# Nanobody variants against a methylated-DNA–protein-cysteine methyltransferase

The target is the methylated-DNA–protein-cysteine methyltransferase of Methanocaldococcus jannaschii.

Target sequence: MIIQIEEYFIGMIFKGNQLVRNTIPLRREEIFNFMDGEVVSNPEDEHLKVAEIILKLYFAEIDDKKVRELISYKLEVPEFTKKVLDIVKDIEFGKTLTYGDIAKKLNTSPRAVGMALKRNPLPLIIPCHRVVAKNSLGGYSYGLDKKKFILERERLNMVSFKFNKVY

Starting nanobody (VHH), numbered sequentially along the chain: DVQLVESGGGLVQAGGSLRLSCAASGFTPGDYNMYWGRQAPGKGREWVSGISPSEDLTAYASSVKGRFTISRDNAKNTLYLQMNNLKPEDTALYYCARLDMGPYIDTLYWGQGTQVTVSS

Predicted complex (target, then binder):
């Protein structure tokens, strides 16, 4: 399903009540490059709530660790990808690790880590955008402009959690 | 020596406007995310707004979005907060801040503040 909030379109796939795949918030001209589906005109409250949470994550207005407690999701990926994504979940808001940092922890190559991150079905909820190369942003399925935007928003907004006023 | 000196506070009636300034010295403000925070009497500190080094990104607390505008003038080493349509709940000590990112601990440095009082 695709839900529109203002100018943003958010793709989501559920199995029962569990989110199994989402997009980041995208413009109308972008969304159908990443997910097929109908734009739902009157979404169920539970689906609208998940879409609103994803939008807040994109603008760095809520902590991803709290989101993983609030929504029901299921991570259906190969075992190696799951090990990589489990490390990614522990990268703090506003912080990064390198592909090499993760590769050392798993005794593998940075390229294997990068390929696993490309398989992340739950961007933002599992913050793969926080994994960068040593001297560059590296890659991102949605493009480096969006990766840069998300990272810069997180860096700007991280102080709000120290003041405890904005998600 | 890093210093942040706020000014422009005062008494204003509800619906009015004020422009706060923060004079920065001892560092290059254009290299940092800069912020405004406030503390109402008897309450904890509240984040109000932030601005990126290049001024490309701004962020606002939901309580002030659409009413307040953060800006900076890097040539003058000065941060601004334009406050419009002020409400009594905006009454607080307002201070600017710089976030320092450390390898283990991030530290906020802030000034002494400037008082804003909004009468009903």

All structures and outcomes here are computed predictions, and none has been confirmed by experiment.

## The CDR1 and CDR2 side of the interface

The first candidate makes the edit N33Y in CDR1 of the starting design, which has no reliable pose from which to read contacts for Asn33. It ranks about the same as the start. The binder's placement is just as uncertain with tyrosine, so the start remains the template, the best design so far on which each edit is made.

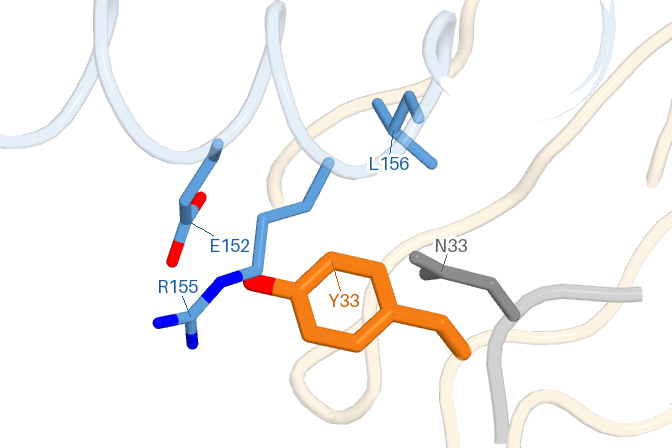
Close-up of N33Y, with the old side chain in gray, the new one in orange and target residues Glu152, Arg155 and Leu156 in blue. Each close-up shows one of several predicted models, with close polar atoms joined by dashes; the description keeps to bonds found in a majority of the models.

A59Q changes a CDR2 alanine whose contacts are likewise unknown. This candidate ranks far better and becomes the template. The binder now takes a defined position, with Gln59 lying against the target's Leu156 and Asn157. The longer side chain may supply a foothold that matters while the rest of the interface is poorly anchored.

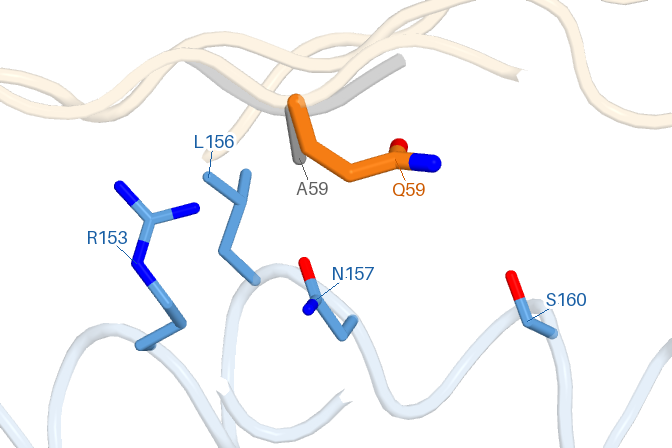
Close-up of A59Q with target residues Arg153, Leu156, Asn157 and Ser160.

E55L replaces a CDR2 glutamate that makes no consistent contact with the target. The result ranks far better, and the edit is carried forward alongside A59Q. Leu55 nestles against the target's Lys148, Phe149 and Glu152, and its backbone forms a hydrogen bond to that glutamate. The binder's Ser52 also gains a hydrogen bond to Glu152, while its Tyr35 and Trp47 lose theirs to the target backbone. Leucine probably suits the nonpolar surface formed by the phenyl ring and the stems of the two charged side chains. Removing a negative charge near the target's Glu152 may help too.

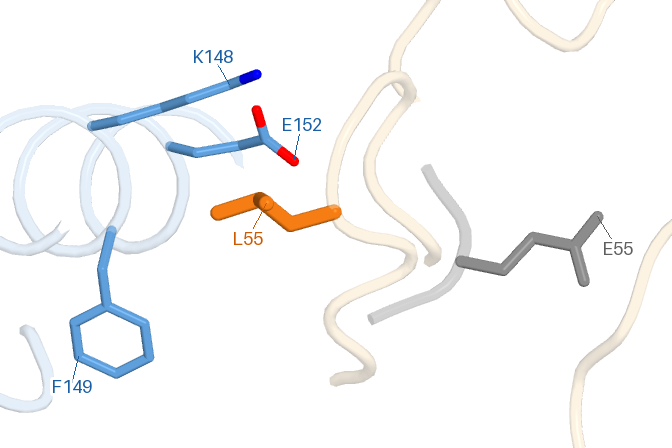
Close-up of E55L with target residues Lys148, Phe149 and Glu152, the old binder laid onto the new pose.

N33Y is next made on this template, where Asn33 touches the target's Leu156. The ranking is essentially unchanged. Tyr33 spreads over the target's Glu152, Arg155 and Leu156, but the binder's Ser52 loses its contact with Leu156 and its Ser54 loses a backbone hydrogen bond to Glu152. The ring seems to gain surface at its neighbors' expense, and Asn33 stays.

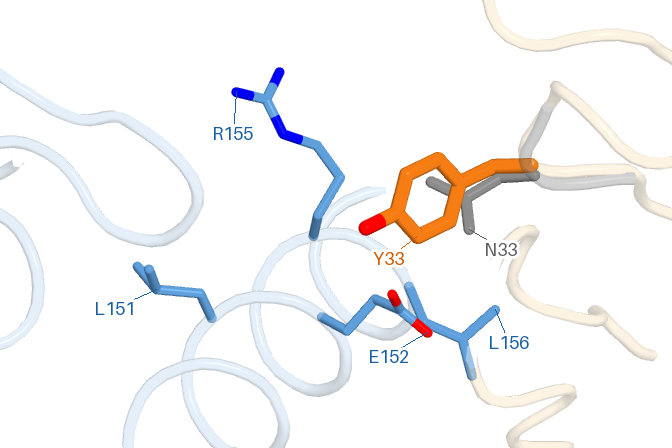
Close-up of N33Y with target residues Leu151, Glu152, Arg155 and Leu156.

Q59A restores the starting alanine, removing the glutamine that rests on the target's Leu156 and Asn157. It ranks about level with the template, which keeps Gln59. Alanine still reaches Leu156, though not Asn157, and the binder's Tyr35 regains a hydrogen bond to the backbone of the target's Arg155. A likely reading is that glutamine matters much less once Leu55 holds the loop in place. The value of an edit can depend on the rest of the design.

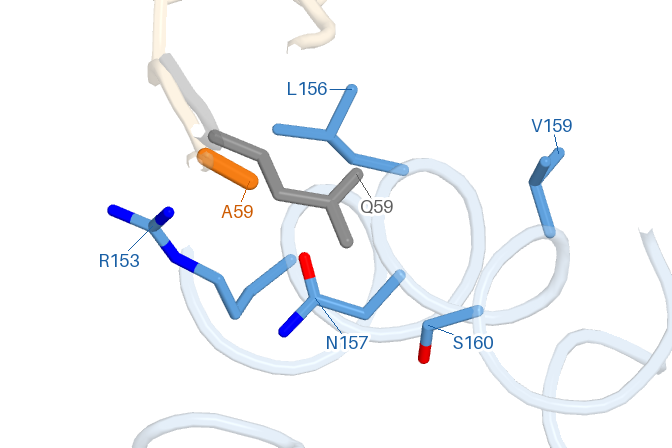
Close-up of Q59A with target residues Arg153, Leu156, Asn157, Val159 and Ser160.

Q59N keeps the amide beside the target's Leu156 and Asn157 but shortens the side chain by one carbon. The candidate ranks much like the template and is set aside. Asn59 stays against Leu156 and forms hydrogen bonds to the target's Asn157 and Ser160, while the binder's Asn33 and Ser52 lose touch with Leu156. Since alanine, asparagine and glutamine fare alike here, those polar contacts appear to add little overall.

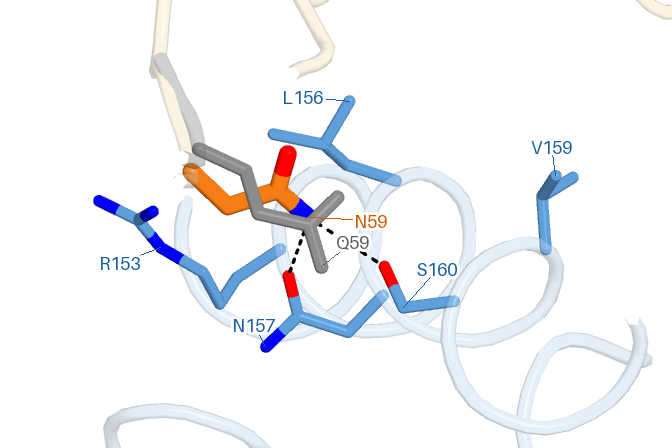
Close-up of Q59N with target residues Arg153, Leu156, Asn157, Val159 and Ser160.

S54V alters a CDR2 serine that makes a hydrogen bond to the target's Lys148 and, through its backbone, another to Glu152. This one ranks worse and is dropped. Valine leans on Glu152 but makes neither bond, and the binder's Ser52 and Leu55 also lose their hydrogen bonds to that glutamate. New bonds from the binder's Tyr35, Gln39 and Trp47 to the target backbone evidently do not compensate. A branched side chain with no polar group probably unsettles the network around Glu152.

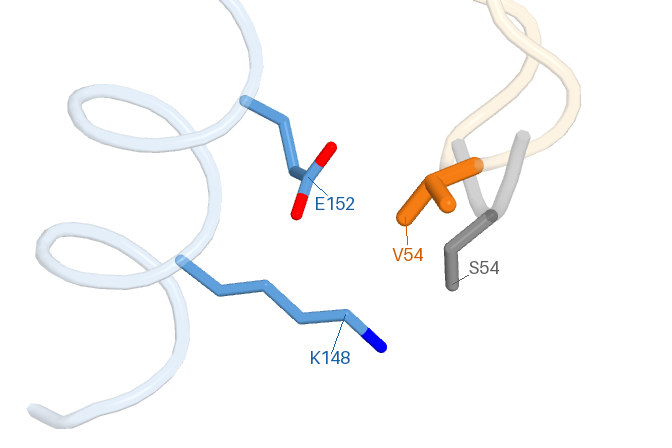
Close-up of S54V with target residues Lys148 and Glu152.

## CDR3, the target's tail and its Lys95 loop

L108V trims a CDR3 leucine that sits against Phe163 and Tyr167 in the target's C-terminal tail. The ranking hardly moves, so Leu108 stays. Val108 meets the target's Val166 instead, while the binder's Arg45 picks up Phe163 and its Ile105 picks up Tyr167. The tail seems able to settle against the binder in several comparable ways.

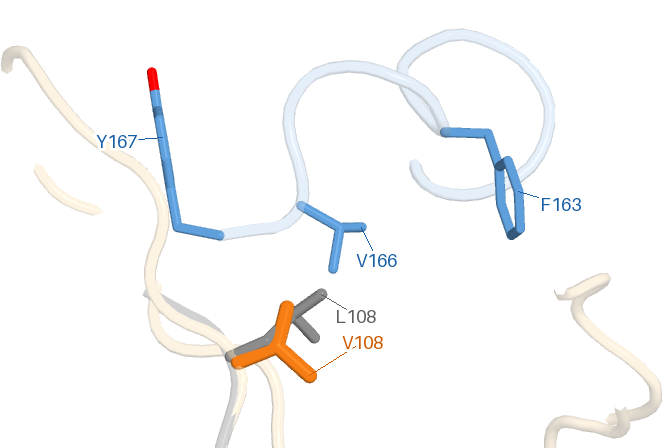
Close-up of L108V with target residues Phe163, Val166 and Tyr167.

L99F enlarges another CDR3 leucine, one that touches the target's Phe163. It ranks on a par with the template and is not carried forward. Phe99 keeps that contact and extends to the target's Met158 and Val159. An aromatic ring is chemically compatible with this nonpolar patch, and the contacts do not explain why the wider coverage brings no gain.

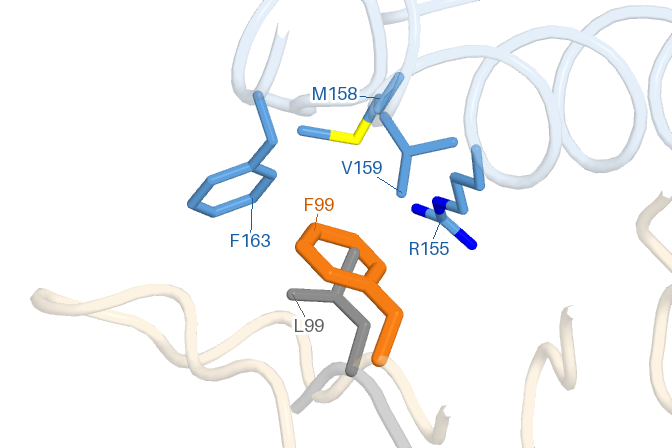
Close-up of L99F with target residues Arg155, Met158, Val159 and Phe163.

G102Q adds a side chain to a CDR3 glycine whose backbone forms a hydrogen bond to the target's Lys95. No real change in rank follows, and the glycine is kept. Gln102 only grazes Lys95, and the bond is gone, which suggests that it contributes little.

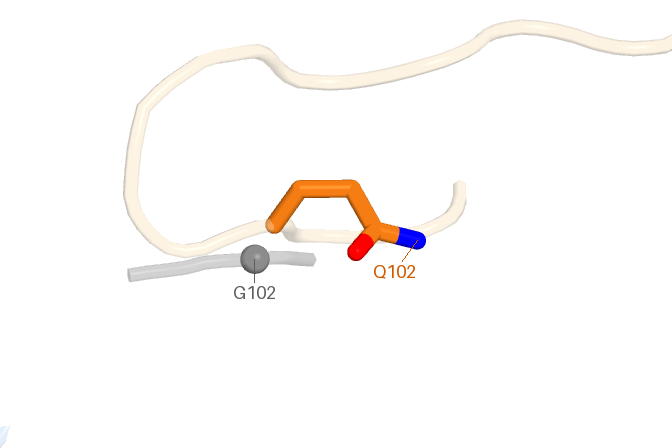
Close-up of G102Q, with no target residue near enough to be drawn.

## Binder positions 57 and 106

L57Y changes a CDR2 leucine lodged against Phe149, Glu152 and Arg153 on the target's helix. The candidate ranks far worse, and the template keeps Leu57. With tyrosine the binder can no longer be placed reliably, so there are no new contacts to interpret. The site plausibly fits a compact aliphatic side chain and cannot accommodate a longer, rigid ring with a polar tip.

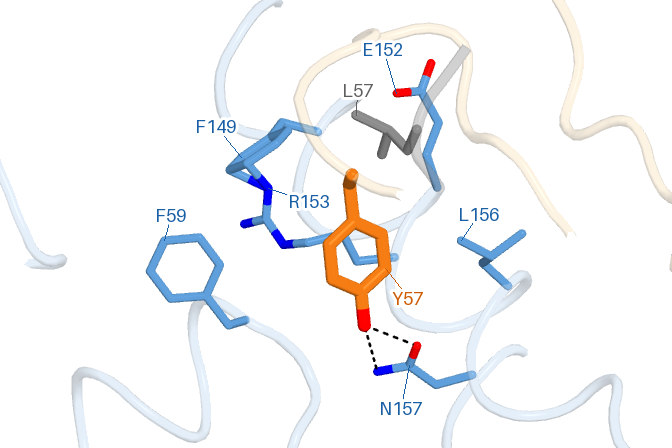
Close-up of L57Y with target residues Phe59, Phe149, Glu152, Arg153, Leu156 and Asn157.

D106Y replaces a CDR3 aspartate that forms salt bridges with the target's Lys95 and Lys162 and touches its Phe163. It ranks about the same, leaving the template as it is. Tyr106 gives up those contacts and rests on the target's Met158, while the backbone of the binder's Tyr104 gains a hydrogen bond to Lys95. These gains may offset the losses, or the salt bridges may be worth little, as is common where water competes for the charges.

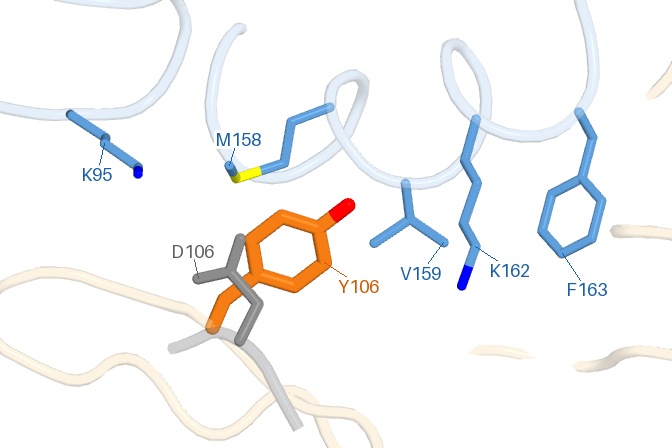
Close-up of D106Y with target residues Lys95, Met158, Val159, Lys162 and Phe163.

## The CDR2 loop along the target's helix

D56G removes the side chain of a CDR2 aspartate that only brushes the target's Glu152. This candidate ranks slightly better and becomes the template. Gly56 has equally little contact with Glu152, so the contacts do not account for the gain. Glycine may ease the turn between the binder's Leu55 and Leu57, or losing a negative charge near the glutamate may help.

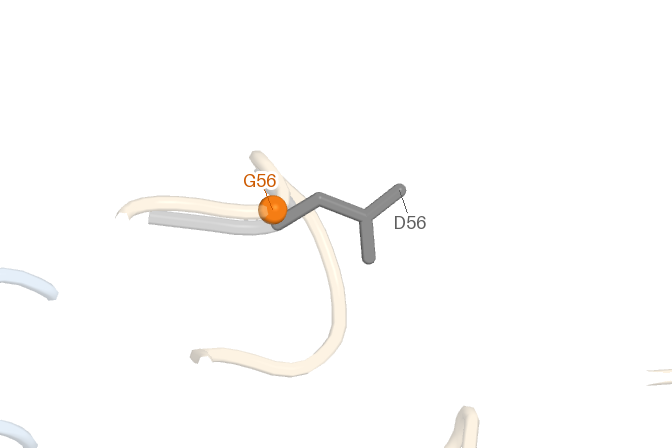
Close-up of D56G, with no target residue near enough to be drawn.

T58R edits a threonine whose backbone forms a hydrogen bond to the target's Arg153. The ranking holds steady, and Thr58 is retained. Arg58 makes the same bond, with some contacts reshuffled around CDR3 and the framework. Because this position engages the target through its main chain, the side chain probably matters little.

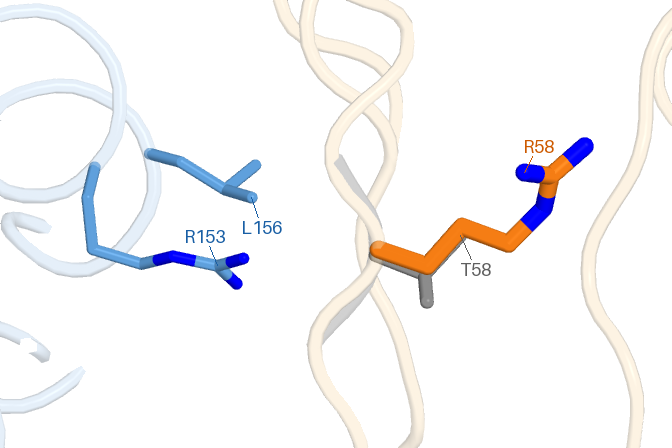
Close-up of T58R with target residues Arg153 and Leu156.

S54N puts an amide in place of the serine that is hydrogen-bonded to the target's Lys148 and Glu152. It ranks roughly even with the template, so Ser54 stays. Asn54 loses the bond to Lys148, but keeps the backbone bond to Glu152 and adds one from its side chain. Taken with S54V, this suggests that preserving the polar network around Glu152 matters more than reaching Lys148.

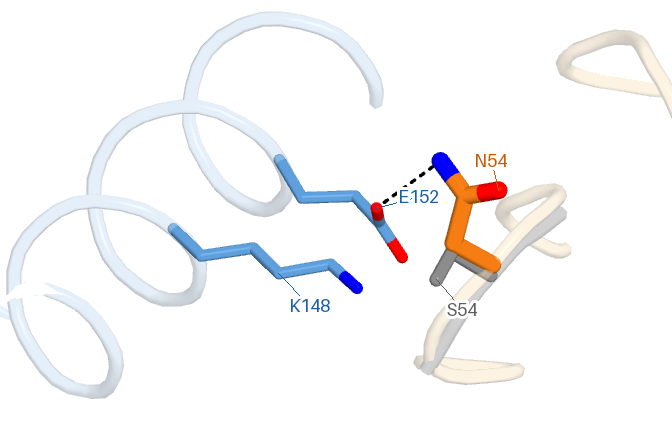
Close-up of S54N with target residues Lys148 and Glu152.

L55E returns the starting glutamate to the position where leucine covers the target's Lys148, Phe149 and Glu152 and makes a backbone hydrogen bond to the last of these. The candidate ranks far worse and is discarded. No dependable pose remains, even with Gln59 and Gly56 in the binder. This mirrors E55L and supports the inference that a carboxylate is poorly suited to a nonpolar patch beside an acidic residue.

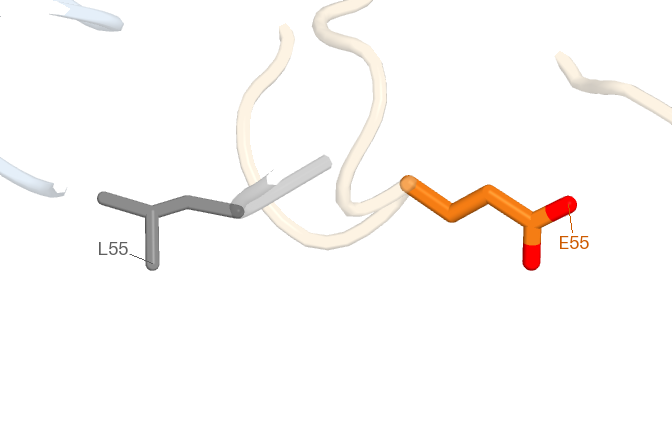
Close-up of L55E, the old binder laid onto the new pose, with no target residue near enough to be drawn.

L55Y swaps the same leucine, seated on the target's Lys148, Phe149 and Glu152, for an aromatic residue. It too ranks far worse, and Leu55 is kept. The binder's position is again uncertain, leaving no contacts to assign to Tyr55. Tyrosine is uncharged, so avoiding a negative charge appears insufficient here, and leucine's size and shape probably count as well.

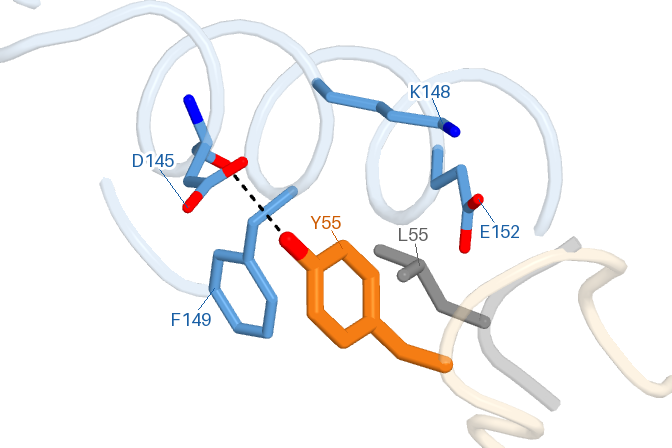
Close-up of L55Y with target residues Asp145, Lys148, Phe149 and Glu152.

## The whole interface

The best design overall is E55L/D56G/A59Q, which ranks far better than the start and has a confidently predicted interface.

Its sequence: DVQLVESGGGLVQAGGSLRLSCAASGFTPGDYNMYWGRQAPGKGREWVSGISPSLGLTQYASSVKGRFTISRDNAKNTLYLQMNNLKPEDTALYYCARLDMGPYIDTLYWGQGTQVTVSS

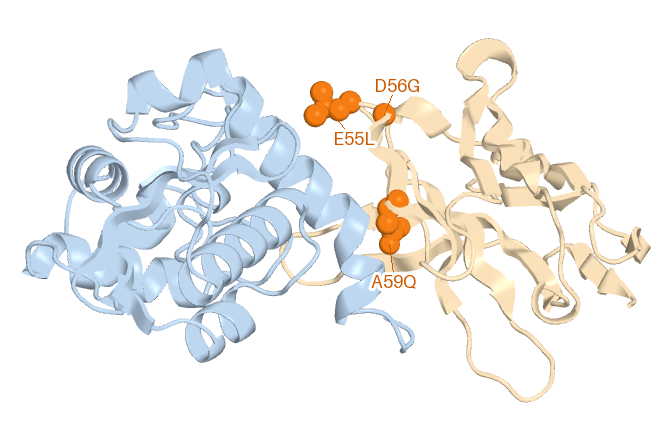
The whole complex, with the target in pale blue, the binder in pale orange and the side chains changed by E55L/D56G/A59Q as orange spheres.

The predictions favor a binder whose CDR2 fits closely along the target's helix from Lys148 to Leu156. Binder positions 55 and 57 appear to carry this interface, with leucine at each meeting the target's Phe149 and Glu152. Beside them, the binder's Ser52 and a small polar residue at 54, serine or asparagine, maintain hydrogen bonds to Glu152. Glycine is slightly preferred to aspartate at 56. Glutamine at 59, against the target's Leu156, helps greatly in the starting design, although alanine and asparagine serve about as well once Leu55 is present.

The rest of the modelled interface looks more tolerant where it has been varied. The binder's Tyr35 and Trp47, both left unedited, together cover the target's Leu156, Val159 and Phe163, while CDR3 meets the target's Lys95, Met158 and Phe163. The edits at binder positions 33, 58, 99, 102, 106 and 108 rearrange contacts with little effect on rank, so extra contacts alone are no reason to expect tighter binding. The choices to avoid, according to the predictions, all lie in CDR2: glutamate at 55, tyrosine at 55 or 57, and valine at 54.